# Substitutions in a minibinder against human Hook homolog 1

The target was the calponin-homology (CH) domain of human Protein Hook homolog 1.

Target sequence: LPLCDSLMIWLQTFNTASPCQDVKQLTSGVAMAQVLHQIDAAWFNESWLSRIKEDVGDNWRIKASNVKKVLQGIMSYYHEFLGQQISEALIPDLNQITECSDPVELGRLLQLILGCA

Starting binder sequence: PLRLEGTDFVFDPDRPGQAFEAFHLLLEALTEARREHPGVSAAEFRAFQREVFRELGLDRLFPDPKNGFADFFAFVRAQQ

Predicted structure:
């Protein structure tokens, strides 16, 4: 079972308003932001969540903006709350996620979210 | 010791696929716990996650209580 598929099954245990049934649905960043909000609502609070645009359709530039904000939030959480710095080797290629729906790079991002849980 | 399915799991980082097997066993345990206990607080669930990590024997190679999860996940990525 690919790592991305196992991580998506885990992610689906959260109650998100945005669908998270496949790789393409996750590329908007909305469900991932909602999961982070459920993991730590005090840190990934309503103000942070409001920066994520929910009605993105197939606009890859809006998807890229959303996913960048998700990654920035994760990196700040690791540094400021967990006391860790994410090495550059572990930072996913966001363009592969949003432009190509690449499950390998999405899986790398989902691994970082698991680390926030 | 933790037994998830079948015979005893013995983590050996030098064997191919061990990292993936441990990762999937970890995810299976976490997924099932969330399904069976949807009202558990984030702090309680984090304590459970650390217990599963230890039960799988992962804390021996990734002993940092703060960084061990991230270290293990980086190790799993390196095995692709």
């Amino acid at each position: 079972l690919p790592l991305c598929d196992s991580l998506m099954i885990w992610l689906q245990t959260f109650n998100t308003a945005s669908p998270c049934q496949d790789v393409k649905q996750l590329t908007s960043g909305v469900a991932m932001a909602q999961v982070l909000h459920q993991i730590d609502a005090a840190w990934f609070n309503e103000s942070w969540l409001s920066r994520i645009k929910e009605d993105v359709g197939d606009n890859w530039r809006i998807k890229a903006s959303n996913v960048k904000k998700v990654l920035q939030g994760i990196m700040s959480y690791y540094h400021e709350f967990l006391g860790q710095q994410i090495s550059e080797a572990l930072i996913p290629d966001l363009n592969q996620i949003t432009e190509c729906s690449d499950p390998v790079e999405l899986g790398r991002l989902l691994q970082l979210i698991l680390g926030c849980a | 010791p933790l037994r998830l399915e079948g015979t005893d799991f013995v983590f050996d980082p030098d064997r191919p696929g061990q990292a993936f097997e441990a990762f999937h066993l970890l995810l299976e345990a976490l997924t099932e716990a969330r399904r069976e206990h949807p009202g558990v607080s984030a702090a309680e669930f984090r304590a459970f996650q650390r217990e599963v990590f230890r039960e799988l024997g992962l804390d021996r190679l990734f002993p940092d209580p703060k960084n061990g999860f991230a270290d293990f996940f980086a190790f799993v990525r390196a095995q692709q």

Every structure and outcome described here was computed, and none was measured.

1. With tyrosine in place of Leu27 and methionine in place of Arg35, the binder was predicted to be far inferior to the starting design. Leu27, in binder helix 1, had nestled among target Ser6, Leu7, Trp10 and Leu114, while Arg35 only grazed target Ile9 and Thr13. The variant could not be placed reliably on the target. A larger ring with a polar tip may not fit the leucine's mostly nonpolar site, though neither substitution was tested alone.

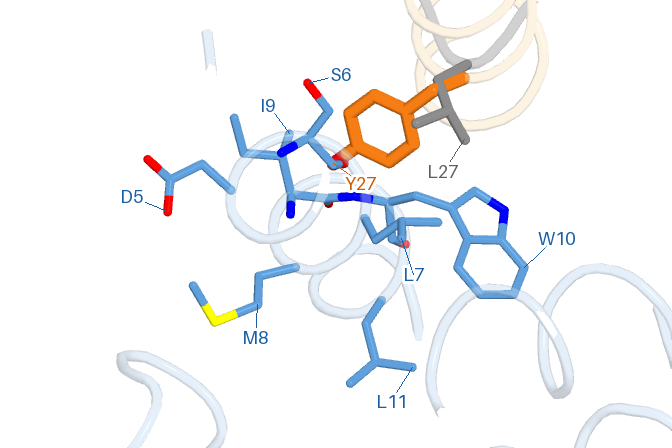
Tyrosine (orange) in place of binder Leu27 (gray), overlaid on the earlier pose, with target residues including Ser6, Leu7 and Trp10 in blue. In every panel, a dashed line is a polar contact in that particular model; the text counts only contacts that most of the models share.

2. The variant with phenylalanine in place of Gln80 looked, in prediction, like a far worse binder than the running best, still the starting design. Gln80, the binder's last residue, had only brushed target Leu3 and Val104, and the variant had no dependable binding position. Such light contacts did not explain so large a loss.

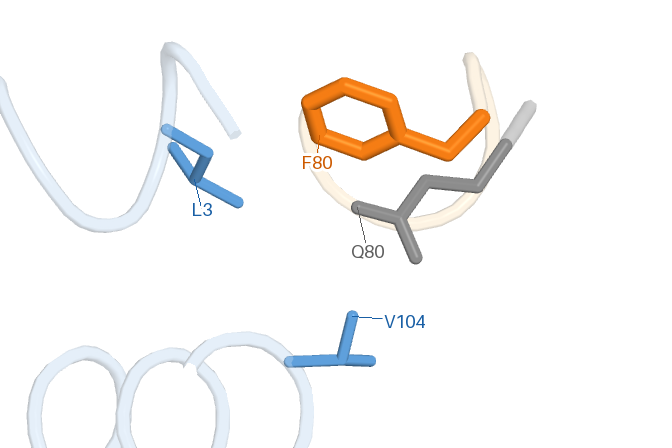
Phenylalanine in place of binder Gln80, with target Leu3 and Val104.

3. Against the target, the form with glutamate in place of Arg46 and isoleucine in place of Gln80 was predicted to perform far worse than the running best. Arg46, in binder helix 2, had hydrogen-bonded to target Tyr77 and to the backbone of target Cys116 and Ala117. No convincing complex emerged. Glutamate cannot donate hydrogen bonds as arginine does, a plausible cause, but the isoleucine may also have contributed.

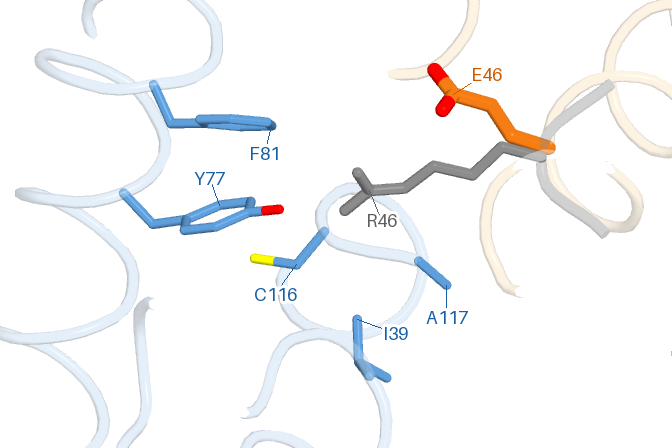
Glutamate in place of binder Arg46, overlaid on the earlier pose, with target Tyr77, Cys116 and Ala117.

4. Following substitution of serine for Arg34, the modelled complex was far less stable. From binder helix 1, the arginine had hydrogen-bonded to target Thr13 and lain against both that residue and target Phe14. With serine, the binder's placement became uncertain. Serine is probably too short to reach the same partner or cover the same surface.

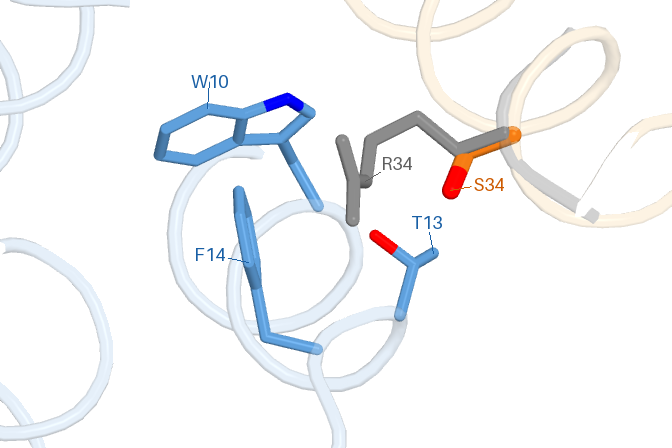
Serine in place of binder Arg34, overlaid on the earlier pose, with target Trp10, Thr13 and Phe14.

5. With methionine in place of Phe20 and glycine in place of Arg35, the binder was expected to be inferior, and the starting design remained the running best. Binder Phe20 had rested on target Leu3, and the variant's own contacts could not be assigned with confidence. Losing the ring may have cost packing, or glycine may have loosened helix 1; the two effects could not be separated.

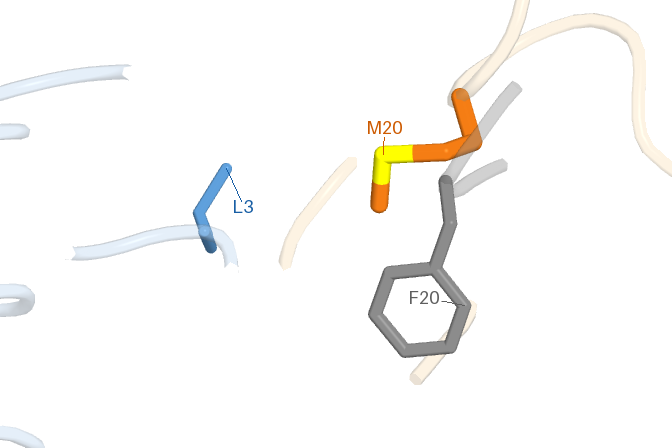
Methionine in place of binder Phe20, with target Leu3.

6. The variant with arginine in place of Ala42 looked like a far better binder in the prediction and became the running best. The alanine, in binder helix 2, had scarcely reached target Ile39. Arginine formed a salt bridge with target Asp40 and hydrogen bonds to target Tyr77 and the Cys116 backbone, taking those bonds over from binder Arg46. Binder Thr31 also settled against target Ile9. The gain probably came from a long, positive side chain reaching an acidic partner that alanine could not.

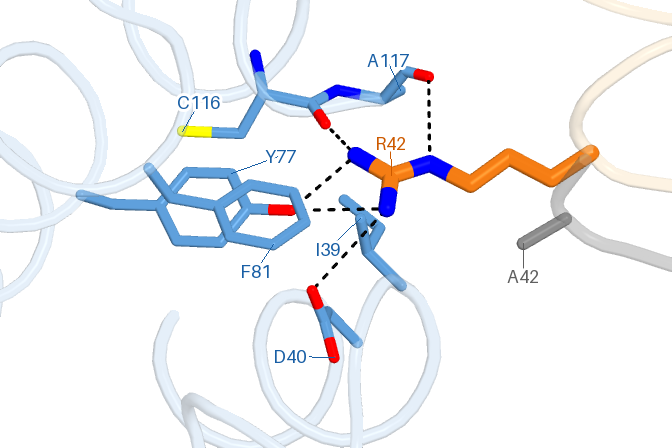
Arginine in place of binder Ala42, with target Asp40, Tyr77 and Cys116.

7. Against the target, the form with tryptophan in place of Gln80 was computed to perform worse than the running best. Both side chains lay against target Leu3. Binder Arg77 gained contact with target Gln111, but binder Val76 left target Leu3, and binder Lys66 lost its packing and hydrogen bond with target Gly83. The bulky ring seemed to disturb other contacts without finding a new partner itself.

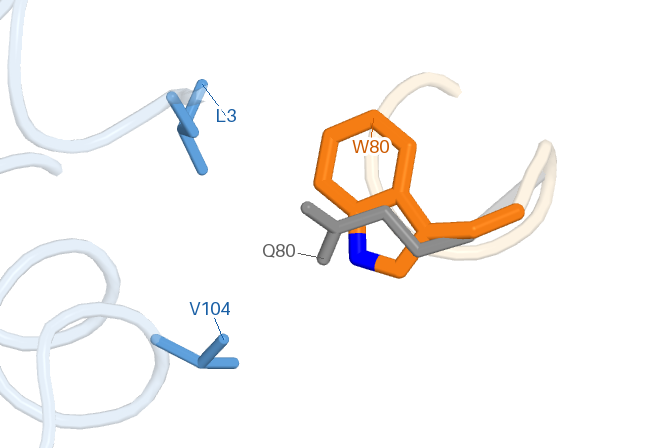
Tryptophan in place of binder Gln80, with target Leu3 and Val104.

8. Following substitution of leucine for Ala74, the predicted complex was less stable. In binder helix 3, alanine had lightly touched target Ser87 and Leu90, whereas leucine pressed against target Tyr78 and Leu90. Binder Phe23 and Arg42 gained contacts too, but binder Phe20 lost target Leu3, and binder His24 lost its packing and hydrogen bond with target Leu1. The extra bulk may have shifted the binder at the expense of helix 1.

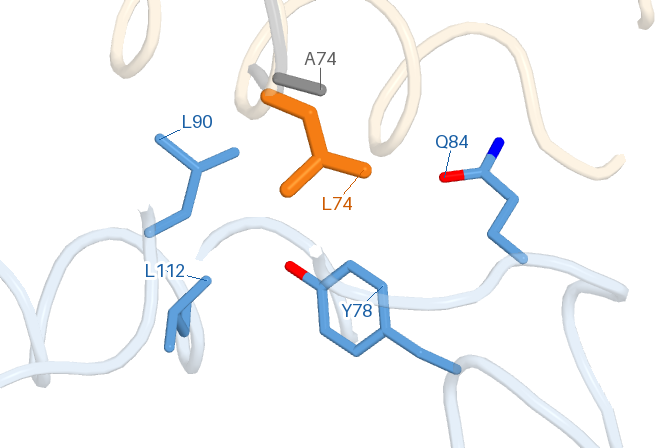
Leucine in place of binder Ala74, with the earlier binder overlaid on the new pose, beside target Tyr78 and Leu90.

9. With lysines in place of both Arg42 and Arg77, the binder was predicted to be inferior to the running best. Binder Lys42 kept the hydrogen bonds to target Tyr77 and Cys116 and touched target Ala117, but lacked the salt bridge to target Asp40. Binder Lys77, like the arginine, left a positive charge against target Arg108. The missing salt bridge was the likelier cause, although the pairing left that unproven.

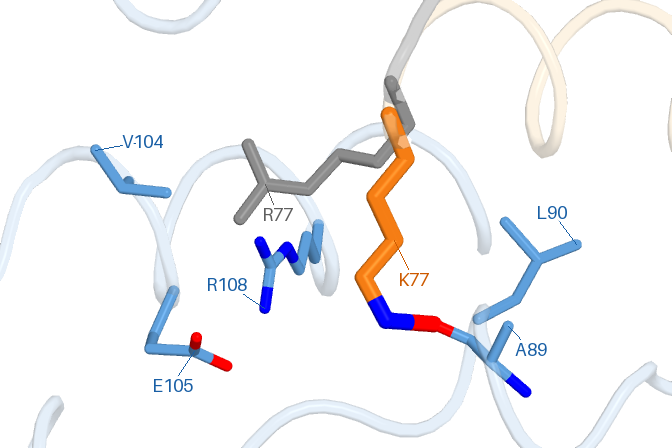
Lysine in place of binder Arg77, with target Leu90, Glu105 and Arg108.

10. The variant with methionine in place of Gln49 looked like a worse binder than the running best when modelled. This position in binder helix 2 exchanged a glancing contact with target Ala117 for an equally faint one with target Leu114. The contacts offered no clear reason for the decline.

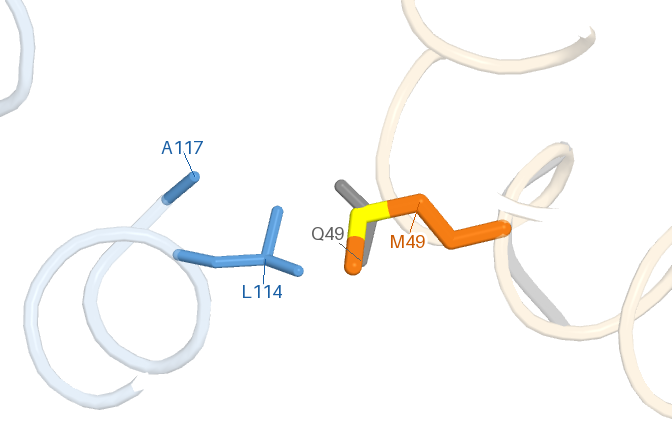
Methionine in place of binder Gln49, with target Leu114 and Ala117.

11. Against the target, the form with methionine in place of Phe23 was predicted to perform about on a par with the running best, and was not kept. In binder helix 1, the ring had covered target Leu3 and Leu7; methionine met target Leu3 and Gln111. Binder Gln80 gained a hydrogen bond to target Arg108, while binder Thr31, Val76 and Gln80 lost packing. A flexible nonpolar chain appeared to be an adequate replacement.

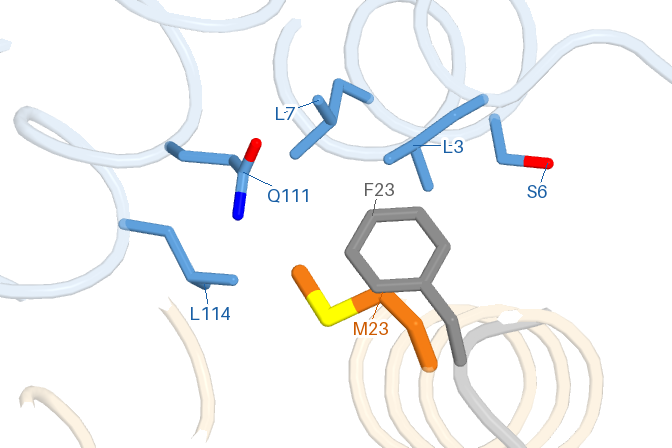
Methionine in place of binder Phe23, with target Leu3, Leu7 and Gln111.

12. Following substitution of aspartate for Phe23, the computed complex was less stable. Aspartate still touched target Leu3 and hydrogen-bonded to target Gln111, but no longer reached target Leu7. Binder Phe20 and Val76 came away from target Leu3, and binder Lys66 lost its bond to target Gly83. Since methionine had been tolerated without the Leu7 contact, the trouble was probably a short, charged group among leucines.

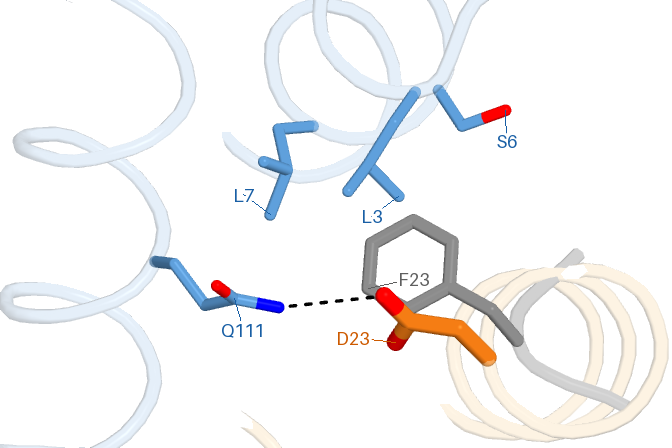
Aspartate in place of binder Phe23, with target Leu3, Leu7 and Gln111.

13. With glutamine in place of His24, the binder was expected to be inferior to the running best. The histidine, in binder helix 1, had lain against target Leu1 and Leu3 while hydrogen-bonding to target Ser6 and the Leu1 backbone. Glutamine retained only the bond to Ser6, and binder Thr31 lost contact with target Ile9. These losses together may have accounted for the result in this background.

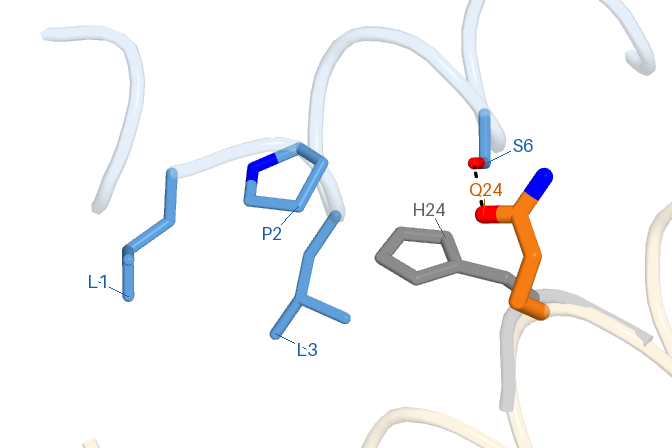
Glutamine in place of binder His24, with target Leu1, Leu3 and Ser6.

14. The variant with phenylalanine in place of His24 looked, by prediction, like a worse binder than the running best. Its ring covered target Leu1, Leu3 and Ser6 but could not reproduce the histidine's hydrogen bonds, and binder Thr31 again parted from target Ile9. Packing alone seemed insufficient at this partly polar site.

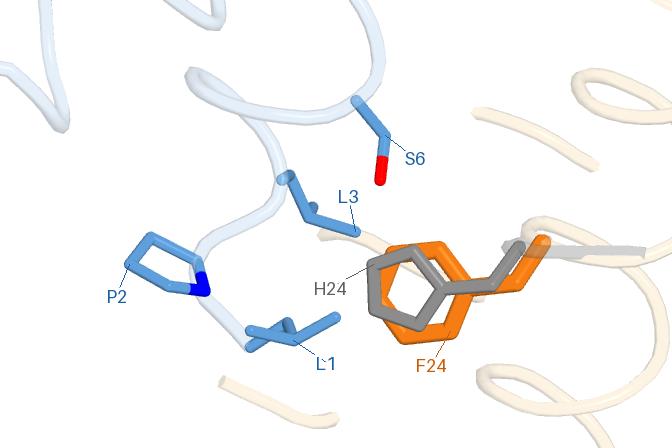
Phenylalanine in place of binder His24, with target Leu1, Leu3 and Ser6.

15. Against the target, the form with leucine in place of Ala70 was predicted to perform better, and it became the running best. Alanine, in binder helix 3, had only skimmed target Leu90. Leucine reached target Tyr78, Gln84 and Leu90 without costing contacts elsewhere. It apparently filled available space on a largely hydrophobic patch, the same one that leucine at binder position 74 had reached while helix 1 lost contacts.

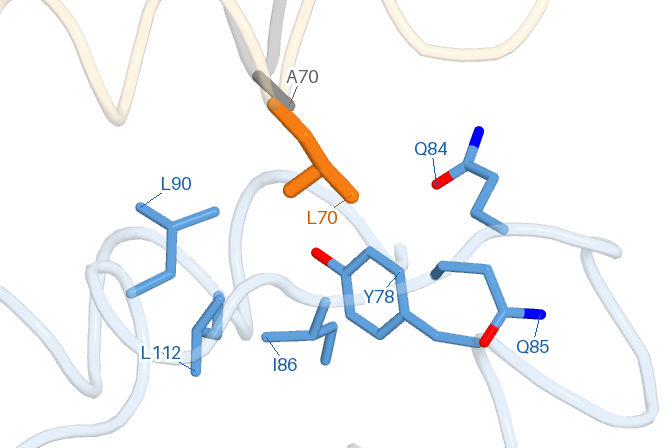
Leucine in place of binder Ala70, with target Tyr78, Gln84 and Leu90.

16. Following substitution of asparagine for Arg77, the modelled complex was more stable, and the change was carried forward. The arginine, in binder helix 3, had touched target Leu90 and bonded to its backbone, but held a positive charge near target Arg108. Asparagine gave up Leu90, stayed against Arg108 and hydrogen-bonded to target Gln111. Binder Arg34 also gained contact with target Trp10, and binder Arg46 regained its bond to target Cys116. Relief of charge repulsion and the new bonds probably both helped.

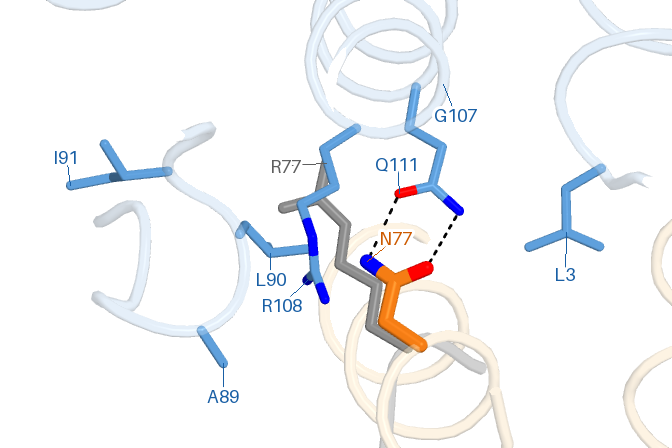
Asparagine in place of binder Arg77, with target Leu90, Arg108 and Gln111.

17. With phenylalanine in place of Thr31, the binder was predicted to be far inferior to the running best. Threonine, in binder helix 1, had sat against target Ile9 and Trp10; the ring kept both and added target Thr13. Binder Phe23, Arg34 and Phe45 also gained contacts, while binder Lys66 lost its bond to target Gly83. Crowding was possible, but the contacts did not account for so large a drop.

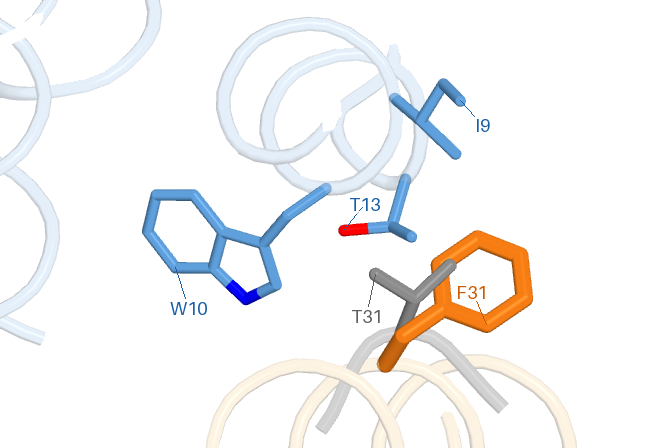
Phenylalanine in place of binder Thr31, with target Ile9, Trp10 and Thr13.

18. The variant with glutamine in place of His24, now in a binder carrying Leu70 and Asn77, looked neither better nor worse than the running best in prediction. Histidine was retained. Glutamine again kept only the hydrogen bond to target Ser6. This time binder Thr31 stayed against target Ile9, while binder Lys66 lost its bond to target Gly83. Comparison with variant 13 suggested that the cost of this substitution depended on the rest of the interface.

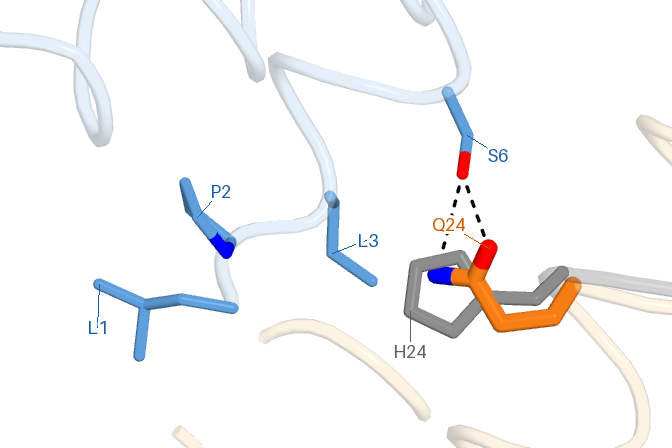
Glutamine in place of binder His24, with target Leu1, Pro2, Leu3 and Ser6.

19. Against the target, the form with tyrosine in place of Leu4 and leucine in place of Phe69 was computed to perform better than the running best, and both substitutions were kept. Binder position 4, in a loop, made no lasting contact with the target before or after. In binder helix 3, Phe69 had made none either, and Leu69 just grazed target Leu114 and Gly115. Binder Leu30 gained packing against target Leu114, while binder Phe23 lost target Gln111 and binder Arg46 lost its bond to target Cys116. The binder's helices may have settled differently, but neither substitution could be credited alone.

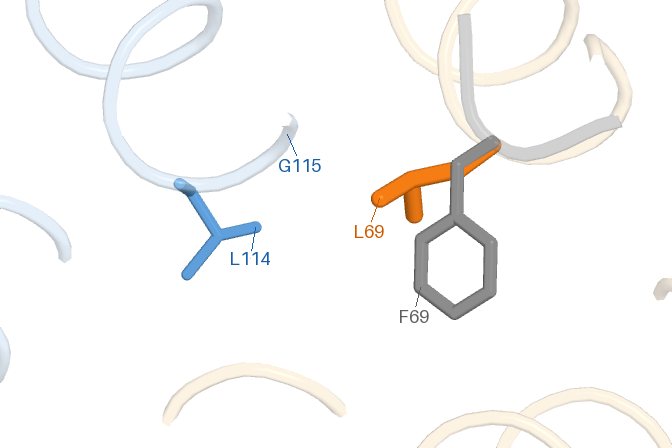
Leucine in place of binder Phe69, with target Leu114 and Gly115.

Variant 19 was the best design overall and was predicted to bind far better than the start, with a confidently modelled interface. It carried Tyr4, Arg42, Leu69, Leu70 and Asn77.

Final binder sequence: PLRYEGTDFVFDPDRPGQAFEAFHLLLEALTEARREHPGVSRAEFRAFQREVFRELGLDRLFPDPKNGLLDFFAFVNAQQ

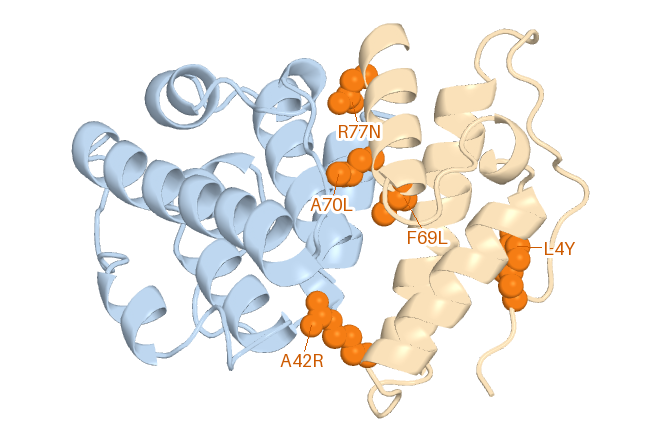
The whole final complex, with the target in pale blue, the binder in pale orange and the side chains that differ from the start as orange spheres.

The predictions favored a binder whose first helix laid nonpolar side chains, Phe23, Leu27 and Leu30, across target Leu3, Leu7, Trp10 and Leu114. Methionine also served at binder position 23. Around them, the preferred binder residues were a hydrogen-bonding side chain at 24, most dependably histidine, a compact threonine at 31, and a long arginine at 34 reaching target Thr13 and Phe14.

In helix 2, the largest predicted gain came from binder Arg42, which engaged target Asp40, Tyr77 and Cys116, while binder Arg46 held the backbone of target Ala117. In helix 3, the models favored leucine at 70 against target Tyr78 and Leu90, a small residue at 74, and a neutral polar residue at 77 beside target Arg108 and Gln111. Binder Tyr4 and Leu69 were favored as a pair.

In the binder, the predictions argued against large aromatic rings at 31 and 80, aspartate at 23, phenylalanine at 24, serine at 34, methionine at 49 and leucine at 74. Tyrosine at 27, lysine at 42 and glutamate at 46 were also suspect, though each was seen only alongside another substitution. Added bulk was favored where it reached a suitable partner, as at 42 and 70, and extra contacts alone did not ensure better predicted binding.